# Editing a nanobody against the Mic1 domain

The starting design was a 119-residue nanobody modelled against a largely helical surface on the Mic1 domain of human Regulator of MON1-CCZ1 complex. The structures and the effect of every edit were inferred by computation, not measured.

Target sequence: KKEMPHKFVIAVLMEYIRSLNQFQIAVQHYLHELVIKTLVQHNLFYMLHQFLQYHVLSDSKPLACLLLSLESFYPPAHQLSLDMLKRLSTANDEIVEVLLSKHQVLAALRFIRGIGGHDNISARKFLDAAKQTEDNMLFYTIFRFFEQRNQRLRGSPNFTPGEHCEE

Starting design: QVQLVESGGGVVQPGRSLRLSCAASGFTFSDYDTGWYRQAPGKQRELVAYIFVKLDLPRYADSVKGRFTISRDNSKNTMYLQMNSLKPEDTAVYYCARRESRFSVLFYWGQGTQVTVSS

Modelled complex:
């Protein structure tokens, strides 16, 4: 079977996954990886994009991580990864990390404000990312945001110097 | 501390071969996405070859596909780039890179090794 056309292999794998979903059997992660590996190996990024747009593959953090890795070969994979992470209610820290690594510091700040979960977010990660942009006004804005947060959090049982802005 | 040290660069004639090495310390190559990038004078750093650790799959830029081979030797914690049929347009500083973390698009970089292909 080493000489089977790759599109036939993909079709069989997707039909197997569809069948598992139809019977509400959990699709093991390695099946998603095998489909993606085959698509990437044969430069079938358009097909991968369509599979993700139509939610044929289940959302997961491992899958989103793999999509982020593909950006160098298929730039739209970045947004596909972010969209998947946003659909996962448990991936807010990962979204922040992705945005900060792209130097999209204000977008990351807006995101954490929109979800209301910024009390435990590391000020250091934001300040480091802002410093890398070399935009002094951005850095000051970030510093002021976390300074105000730290003043609100003083006396909190979870306050740990070094995890919050100390500048 | 993560360190990447490239070696094996040099001056070669077109059509010849060269093998670059990247010795790693502070981490194990088999745990991370890693790759080779290059930067020619006046150009942006560009991807040459990459290993997706989760897929155990090497991928190459179109300009080097069929000529370059990325590989790893886990016993020496060293990554290689075998460069065959070198062309003048392959002239660049070559960098070894490791993905910073799972959800970061940033890399740890080595200091680079110069490859010059000239007649």
């Amino acid at each position: 079977k080493k000489e089977m056309p790759h599109k036939f292999v993909i079709a069989v794998l997707m039909e197997y996954i569809r069948s598992l979903n139809q019977f509400q059997i959990a699709v093991q992660h390695y099946l998603h990886e095998l489909v993606i590996k085959t698509l990437v190996q044969h430069n079938l990024f358009y097909m991968l994009h369509q599979f993700l747009q139509y939610h044929v593959l289940s959302d997961s953090k491992p899958l989103a991580c793999l999509l982020l890795s593909l950006e160098s070969f298929y730039p739209p994979a970045h947004q596909l990864s972010l969209d998947m992470l946003k659909r996962l209610s448990t991936a807010n820290d990962e979204i922040v990390e992705v945005l900060l690594s792209k130097h999209q510091v204000l977008a990351a700040l807006r995101f954490i404000r929109g979800i209301g979960g910024h009390d435990n977010i590391s000020a250091r990660k934001f300040l480091d990312a802002a410093k890398q942009t070399e935009d002094n006004m951005l850095f000051y804005t970030i510093f002021r945001f976390f300074e105000q947060r730290n003043q609100r959090l003083r006396g909190s049982p979870n306050f740990t110097p070094g995890e919050h802005c100390e500048e | 501390q993560v360190q990447l040290v490239e070696s094996g660069g040099g001056v070669v004639q077109p059509g010849r071969s060269l093998r670059l090495s990247c010795a790693a310390s502070g981490f194990t190559f088999s745990d991370y996405d890693t790759g080779w990038y290059r930067q020619a004078p006046g150009k942006q750093r560009e991807l040459v070859a990459y290993i997706f650790v989760k897929l155990d799959l090497p991928r190459y830029a179109d300009s080097v596909k069929g000529r370059f081979t990325i590989s790893r030797d886990n016993s020496k914690n060293t990554m290689y780039l075998q460069m065959n049929s070198l062309k003048p347009e392959d002239t660049a500083v070559y960098y070894c890179a490791r993905r910073e973390s799972r959800f970061s698009v940033l890399f740890y970089w080595g200091q680079g090794t110069q490859v010059t292909v000239s007649s």

Residues are numbered sequentially along each chain, not by an antibody scheme. The binder's CDR2 lay across target Glu33, Lys37, Val40 and Gln41, while binder Leu47, Tyr50, Phe52 and Arg59 gathered around target Phe73. In CDR3, Phe103 sat among helical target residues including Ala64, Leu85 and Val98, and its neighbours Val105 and Leu106 rested on target Ser101. Asp33 in CDR1 hydrogen-bonded to target Ser69.

Each step edited the template, meaning the best design so far, and was compared with it.

## Step 1: Val105→His

Predicted affinity following Val105→His turned out about the same, so the template was kept. In CDR3, valine had packed against target Leu68, Ser101 and Lys102. Histidine gave up Leu68 but hydrogen-bonded to target Glu71 and kept the backbone bond to Ser101, which suggests an even trade.

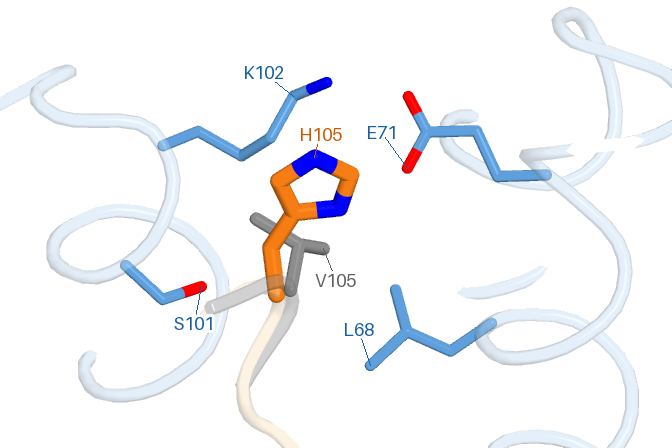
Val105→His with target Leu68, Glu71, Ser101 and Lys102, showing the old side chain in gray, the new one in orange and target residues in blue. These views use one predicted model apiece and draw its polar contacts as dashes; the description keeps to bonds found in a majority of the models.

## Step 2: Asp56→Gln and Leu57→Ile

With Asp56→Gln and Leu57→Ile, the modelled association probably deteriorated, and neither edit was kept. CDR2 position 56 made little contact before or after, and isoleucine met the same target residues as leucine: Lys37, Val40 and Gln41. Nearby polar links disappeared, including the backbone hydrogen bond from binder Leu55 to target Lys37. Either edit may have shifted the loop.

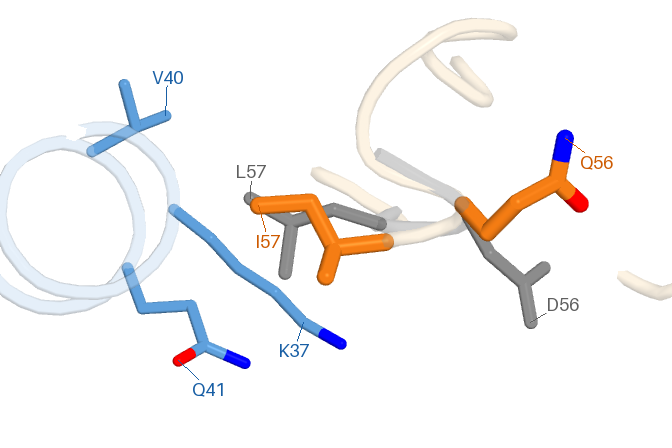
Leu57→Ile and Asp56→Gln with target Lys37, Val40 and Gln41.

## Step 3: Ser101→Lys

When Ser101→Lys was applied to the binder's CDR3, binding was predicted to persist much as before, and the template stood. Serine's hydrogen bond to target Glu97 became a salt bridge with added packing. Losses elsewhere, including the salt bridge from binder Lys54 to target Glu33, may have offset this.

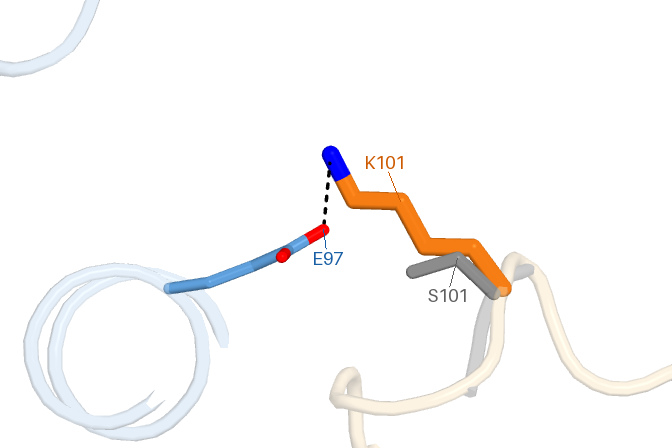
Binder Ser101→Lys with target Glu97.

## Step 4: Tyr50→Gln and Asp56→Glu

It seemed that Tyr50→Gln and Asp56→Glu left computed affinity far lower, and the pair was dropped. Tyrosine in CDR2 had packed against target Phe73, which glutamine only grazed, and binder Leu47 lost hold of that ring too. Glu56 found no lasting partner. Poorer burial of Phe73 is a plausible cause, although the edits were not tested separately.

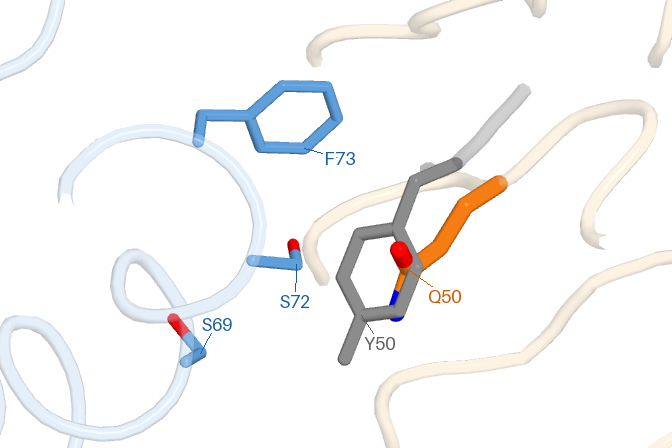
Tyr50→Gln with target Ser69, Ser72 and Phe73.

## Step 5: Phe103→Lys

Predicted affinity following Phe103→Lys turned out far lower, so phenylalanine stayed. Its ring had nestled among target Lys61, Ala64, Cys65, Leu85, Glu94, Glu97 and Val98, while its backbone bonded to that of Val98. Lysine reached only the glutamates, forming a salt bridge with Glu94. Pairing charges apparently could not make up for emptying a partly hydrophobic pocket.

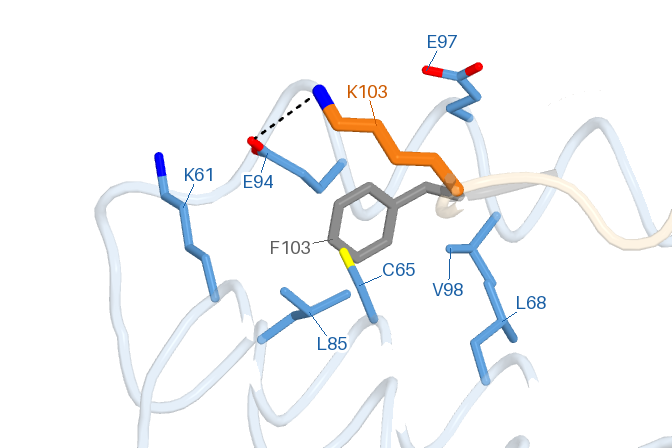
Phe103→Lys with target residues including Leu85, Glu94, Glu97 and Val98.

## Step 6: Lys54→Asn

With Lys54→Asn, the modelled association seemed to hold, and the template was unchanged. The CDR2 salt bridge to target Glu33 gave way to glancing contact with Glu33, Pro62, Cys65 and Leu66. That bridge probably contributed little, as is common where water competes for the charges.

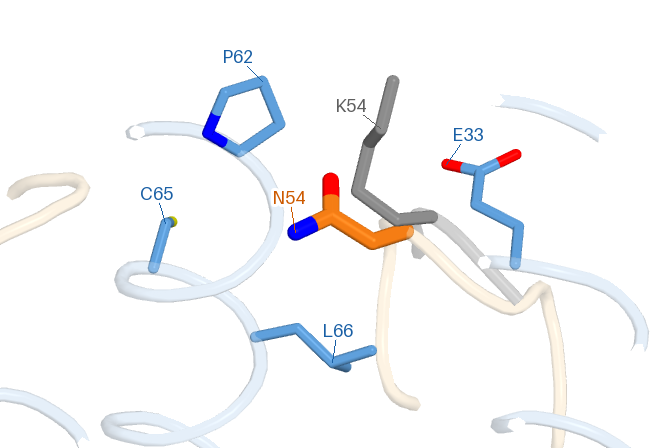
Lys54→Asn with target Glu33, Pro62, Cys65 and Leu66.

## Step 7: Phe103→His

When Phe103→His was applied, binding was predicted to weaken greatly, and the edit was discarded. The binder could not be placed reliably, leaving no new contacts to read. Histidine is aromatic but smaller and more polar than phenylalanine, so a ring alone may not satisfy the pocket around target Leu85 and Val98.

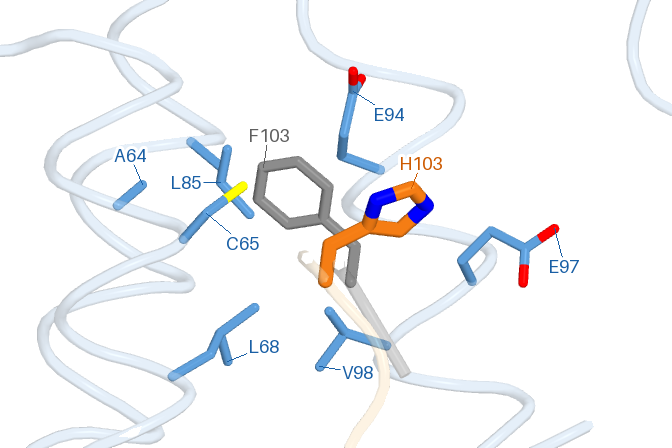
Phe103→His with target residues including Ala64, Cys65, Leu85 and Val98.

## Step 8: Arg99→Lys

Arg99→Lys appeared to leave computed affinity about where it was, and arginine stayed. This CDR3 residue had leaned on target Leu68 and Ser69, whereas lysine hydrogen-bonded to Ser69. One long, positive side chain seemingly stood in for the other.

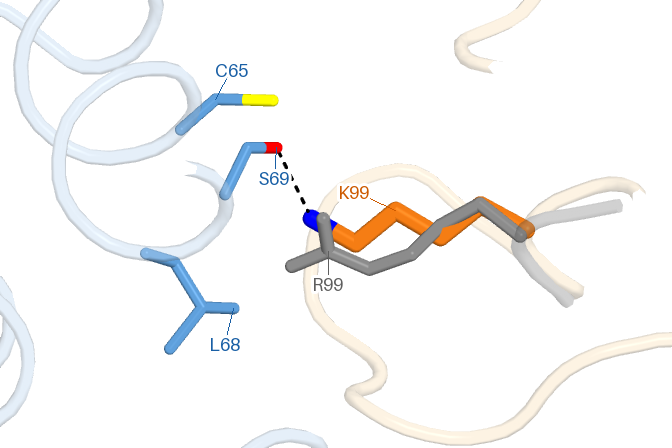
Arg99→Lys with target Cys65, Leu68 and Ser69.

## Step 9: Arg102→Gly

Predicted affinity following Arg102→Gly turned out higher, and this design became the template. In CDR3, arginine had packed against target Cys65, while glycine only brushed Cys65 and Glu97. Binder Leu47 gained contact with target Ser72, but several polar links vanished, including that from binder Asp33 to target Ser69. The contacts do not explain the gain. Glycine's backbone freedom may have helped the adjacent Phe103 settle.

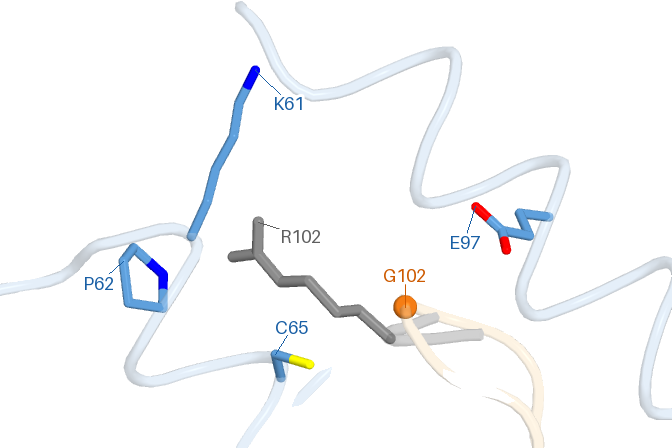
Arg102→Gly with target Lys61, Pro62, Cys65 and Glu97.

## Step 10: Arg99→Tyr and Phe103→Leu

With Arg99→Tyr and Phe103→Leu, the modelled association deteriorated sharply, and both were dropped. Arg99 had touched target Ser69 and Phe103 had filled its pocket, but the variant had no dependable placement. Losing the phenyl ring would fit the earlier results at position 103, though tyrosine may share the blame.

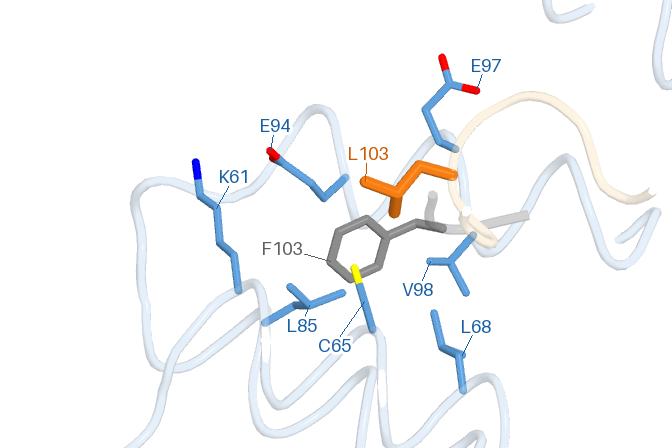
Phe103→Leu with target residues including Cys65, Leu68, Leu85 and Val98.

## Step 11: Val105→Pro and Leu106→Arg

When Val105→Pro and Leu106→Arg were applied, binding was predicted to weaken, so the template stood. Proline, which has no amide hydrogen, lost valine's backbone bond to target Ser101 and its packing against Leu68 and Lys102. Arginine exchanged leucine's contact with target Ser101 for a hydrogen bond to Gln132. Binder Phe103 also lost its backbone bond to target Val98, suggesting a wider disturbance of CDR3.

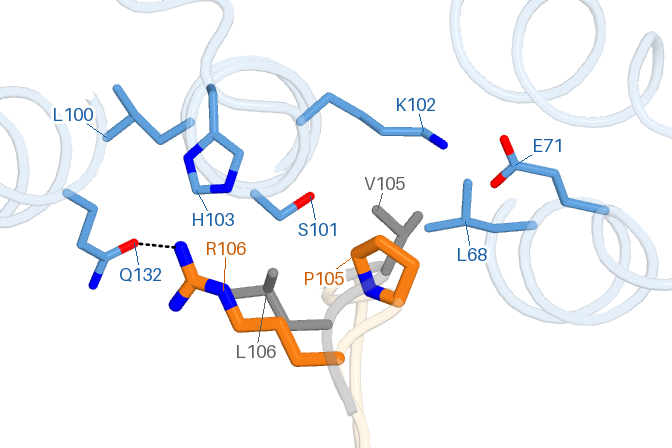
Val105→Pro and Leu106→Arg with target residues including Leu68, Ser101, Lys102 and Gln132.

## Step 12: Leu106→Ser

It seemed that Leu106→Ser left computed affinity roughly unchanged, and it was not adopted. Serine replaced leucine's packing against target Ser101 with a hydrogen bond to that residue's backbone. The position apparently did not require a hydrophobic side chain.

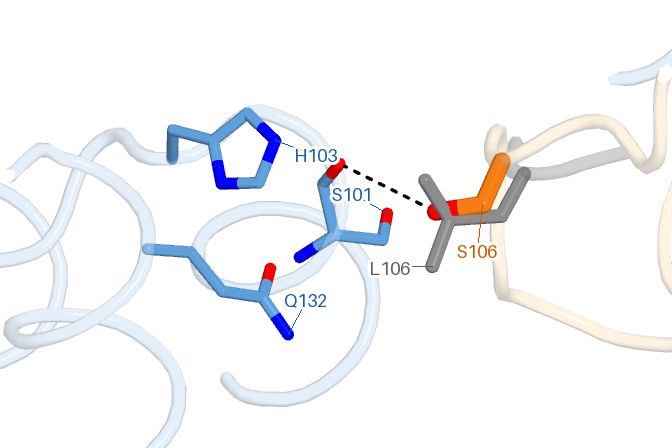
Leu106→Ser with target Ser101, His103 and Gln132.

## Step 13: Arg59→Tyr and Arg99→Gly

Predicted affinity following Arg59→Tyr and Arg99→Gly turned out far lower, and neither was kept. Tyrosine preserved the CDR2 contacts with target Val40, Asn43 and Phe73. Glycine let go of target Ser69, and binder Phe103 lost its backbone bond to target Val98. New contacts elsewhere with target Ser72 and Asn43 did not compensate. A long side chain at 99 may support CDR3, but this pair cannot establish that.

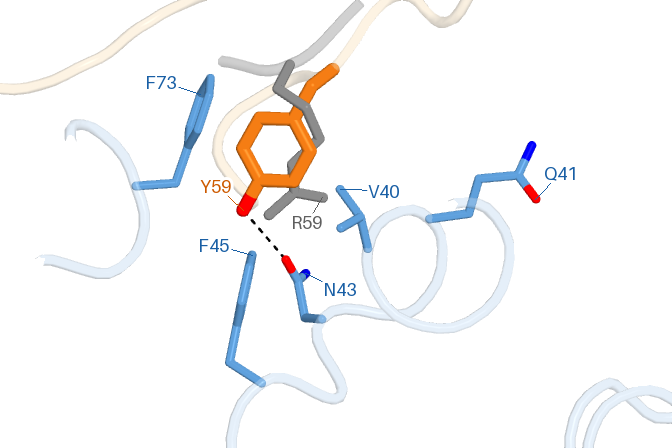
Arg59→Tyr with target Val40, Gln41, Asn43, Phe45 and Phe73.

## Step 14: Asp33→Tyr

With Asp33→Tyr, the modelled association deteriorated severely, so aspartate stayed. In the template this CDR1 residue only skimmed target Ser69, and the variant gave no trustworthy arrangement to inspect. There may have been too little room for a bulky ring.

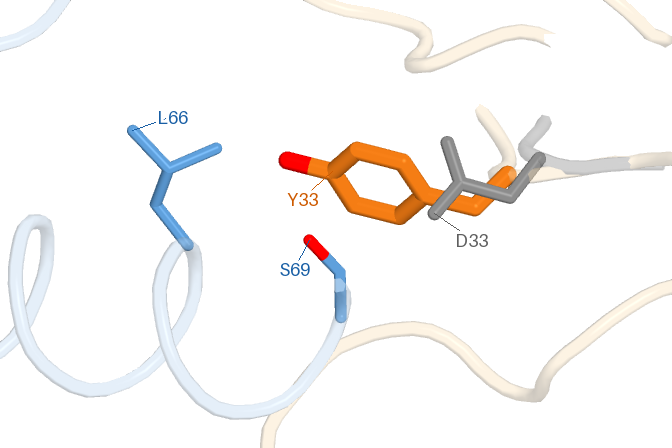
Asp33→Tyr with target Leu66 and Ser69.

## Step 15: Arg59→Leu

When Arg59→Leu was applied, binding was expected to remain about the same, and the template was retained. Leucine kept the packing against target Val40 and Phe73 but lost the hydrogen bond to Asn43, suggesting that charge was dispensable here. Binder Phe103 again lost its backbone bond to target Val98, so that loss alone is unlikely to explain steps 11 and 13.

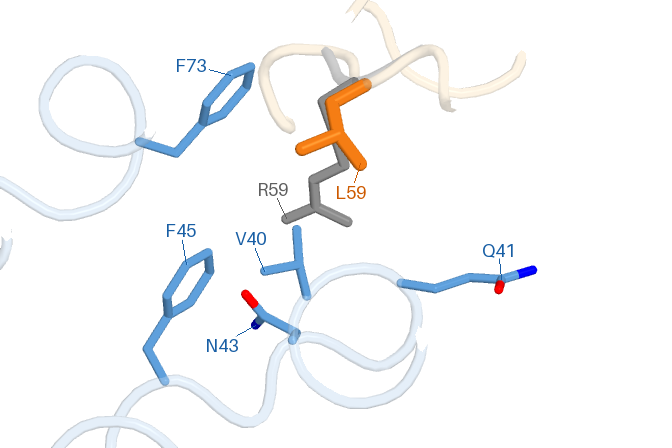
Arg59→Leu with target Val40, Gln41, Asn43, Phe45 and Phe73.

## Step 16: Leu106→Arg

Leu106→Arg appeared to leave computed affinity higher, and it joined Gly102 in the template. Arginine still packed against target Ser101 and added hydrogen bonds to Gln132 and the backbone of Leu100. Its reach and multiple donors probably allowed what leucine and serine could not. Elsewhere, binder Tyr50 traded contact with target Phe73 for a hydrogen bond to Ser72. Because arginine helped on its own, proline was the likely liability in step 11.

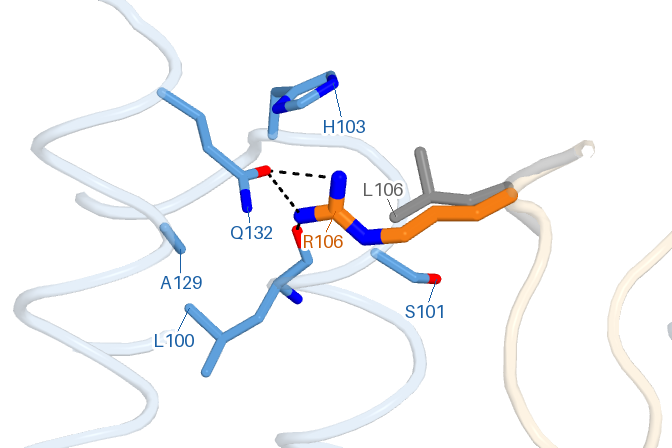
Leu106→Arg with target Leu100, Ser101, His103, Ala129 and Gln132.

## Step 17: Phe52→Leu and Ser101→Gly

Predicted affinity following Phe52→Leu and Ser101→Gly turned out higher, and both entered the template. In CDR2, leucine met target Ser69, Leu70 and Phe73 just as phenylalanine had. Binder position 101 had no stable contact before or after, while binder Arg59 gained a hydrogen bond to the backbone of target Val40. An easier fit at 52 or a more pliable CDR3 could be responsible, but the contacts do not settle which.

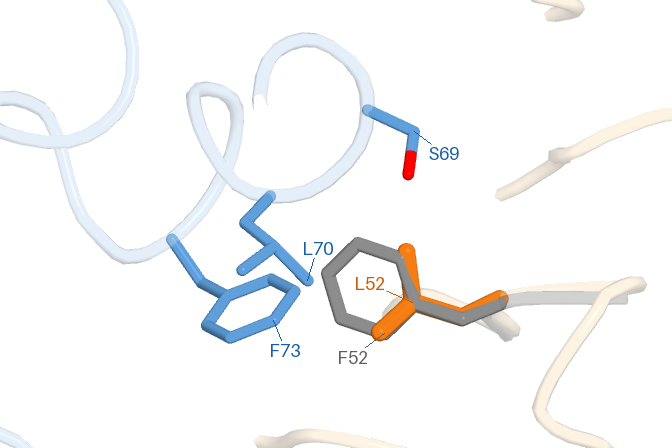
Phe52→Leu with target Ser69, Leu70 and Phe73.

## The resulting design

The best design carried Phe52→Leu, Ser101→Gly, Arg102→Gly and Leu106→Arg. It was predicted to bind far better than the starting design, with a confidently modelled interface in which binder Tyr50 again touched target Phe73.

Final design: QVQLVESGGGVVQPGRSLRLSCAASGFTFSDYDTGWYRQAPGKQRELVAYILVKLDLPRYADSVKGRFTISRDNSKNTMYLQMNSLKPEDTAVYYCARREGGFSVRFYWGQGTQVTVSS

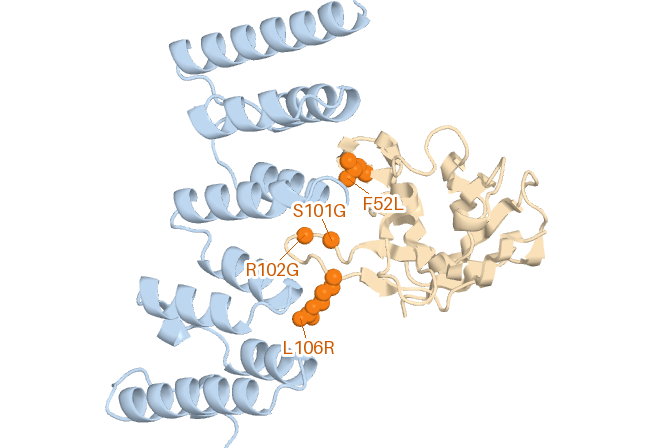
The whole final complex, with the target in pale blue, the binder in pale orange and side chains that differ from the start as orange spheres.

## What this target wants from a binder

The predictions favored phenylalanine at binder position 103, in the pocket formed around target Ala64, Cys65, Leu68, Leu85 and Val98. Beside it they favored glycine at 102. Position 105 worked with valine or histidine, both able to make the backbone bond to target Ser101, and 106 did best with arginine reaching target Leu100 and Gln132.

Around target Phe73, the predictions favored a cover of aromatic and aliphatic surface from binder Leu47, Tyr50, Leu52 and either arginine or leucine at 59. Leu52 was supported only in combination with Gly101. Binder Leu55 and Leu57 extended the packing over target Lys37, Val40 and Gln41, and either arginine or lysine served at binder position 99.

The predictions argued against lysine or histidine at 103, tyrosine at 33 and probably proline at 105. Glutamine at 50, leucine at 103 and glycine or tyrosine at 99 were also suspect, though each was seen only in a pair. Adding or removing a salt bridge at binder positions 101 and 54 changed little, so the modelled interface appeared to depend more on hydrophobic packing and well-placed hydrogen bonds than on paired charges.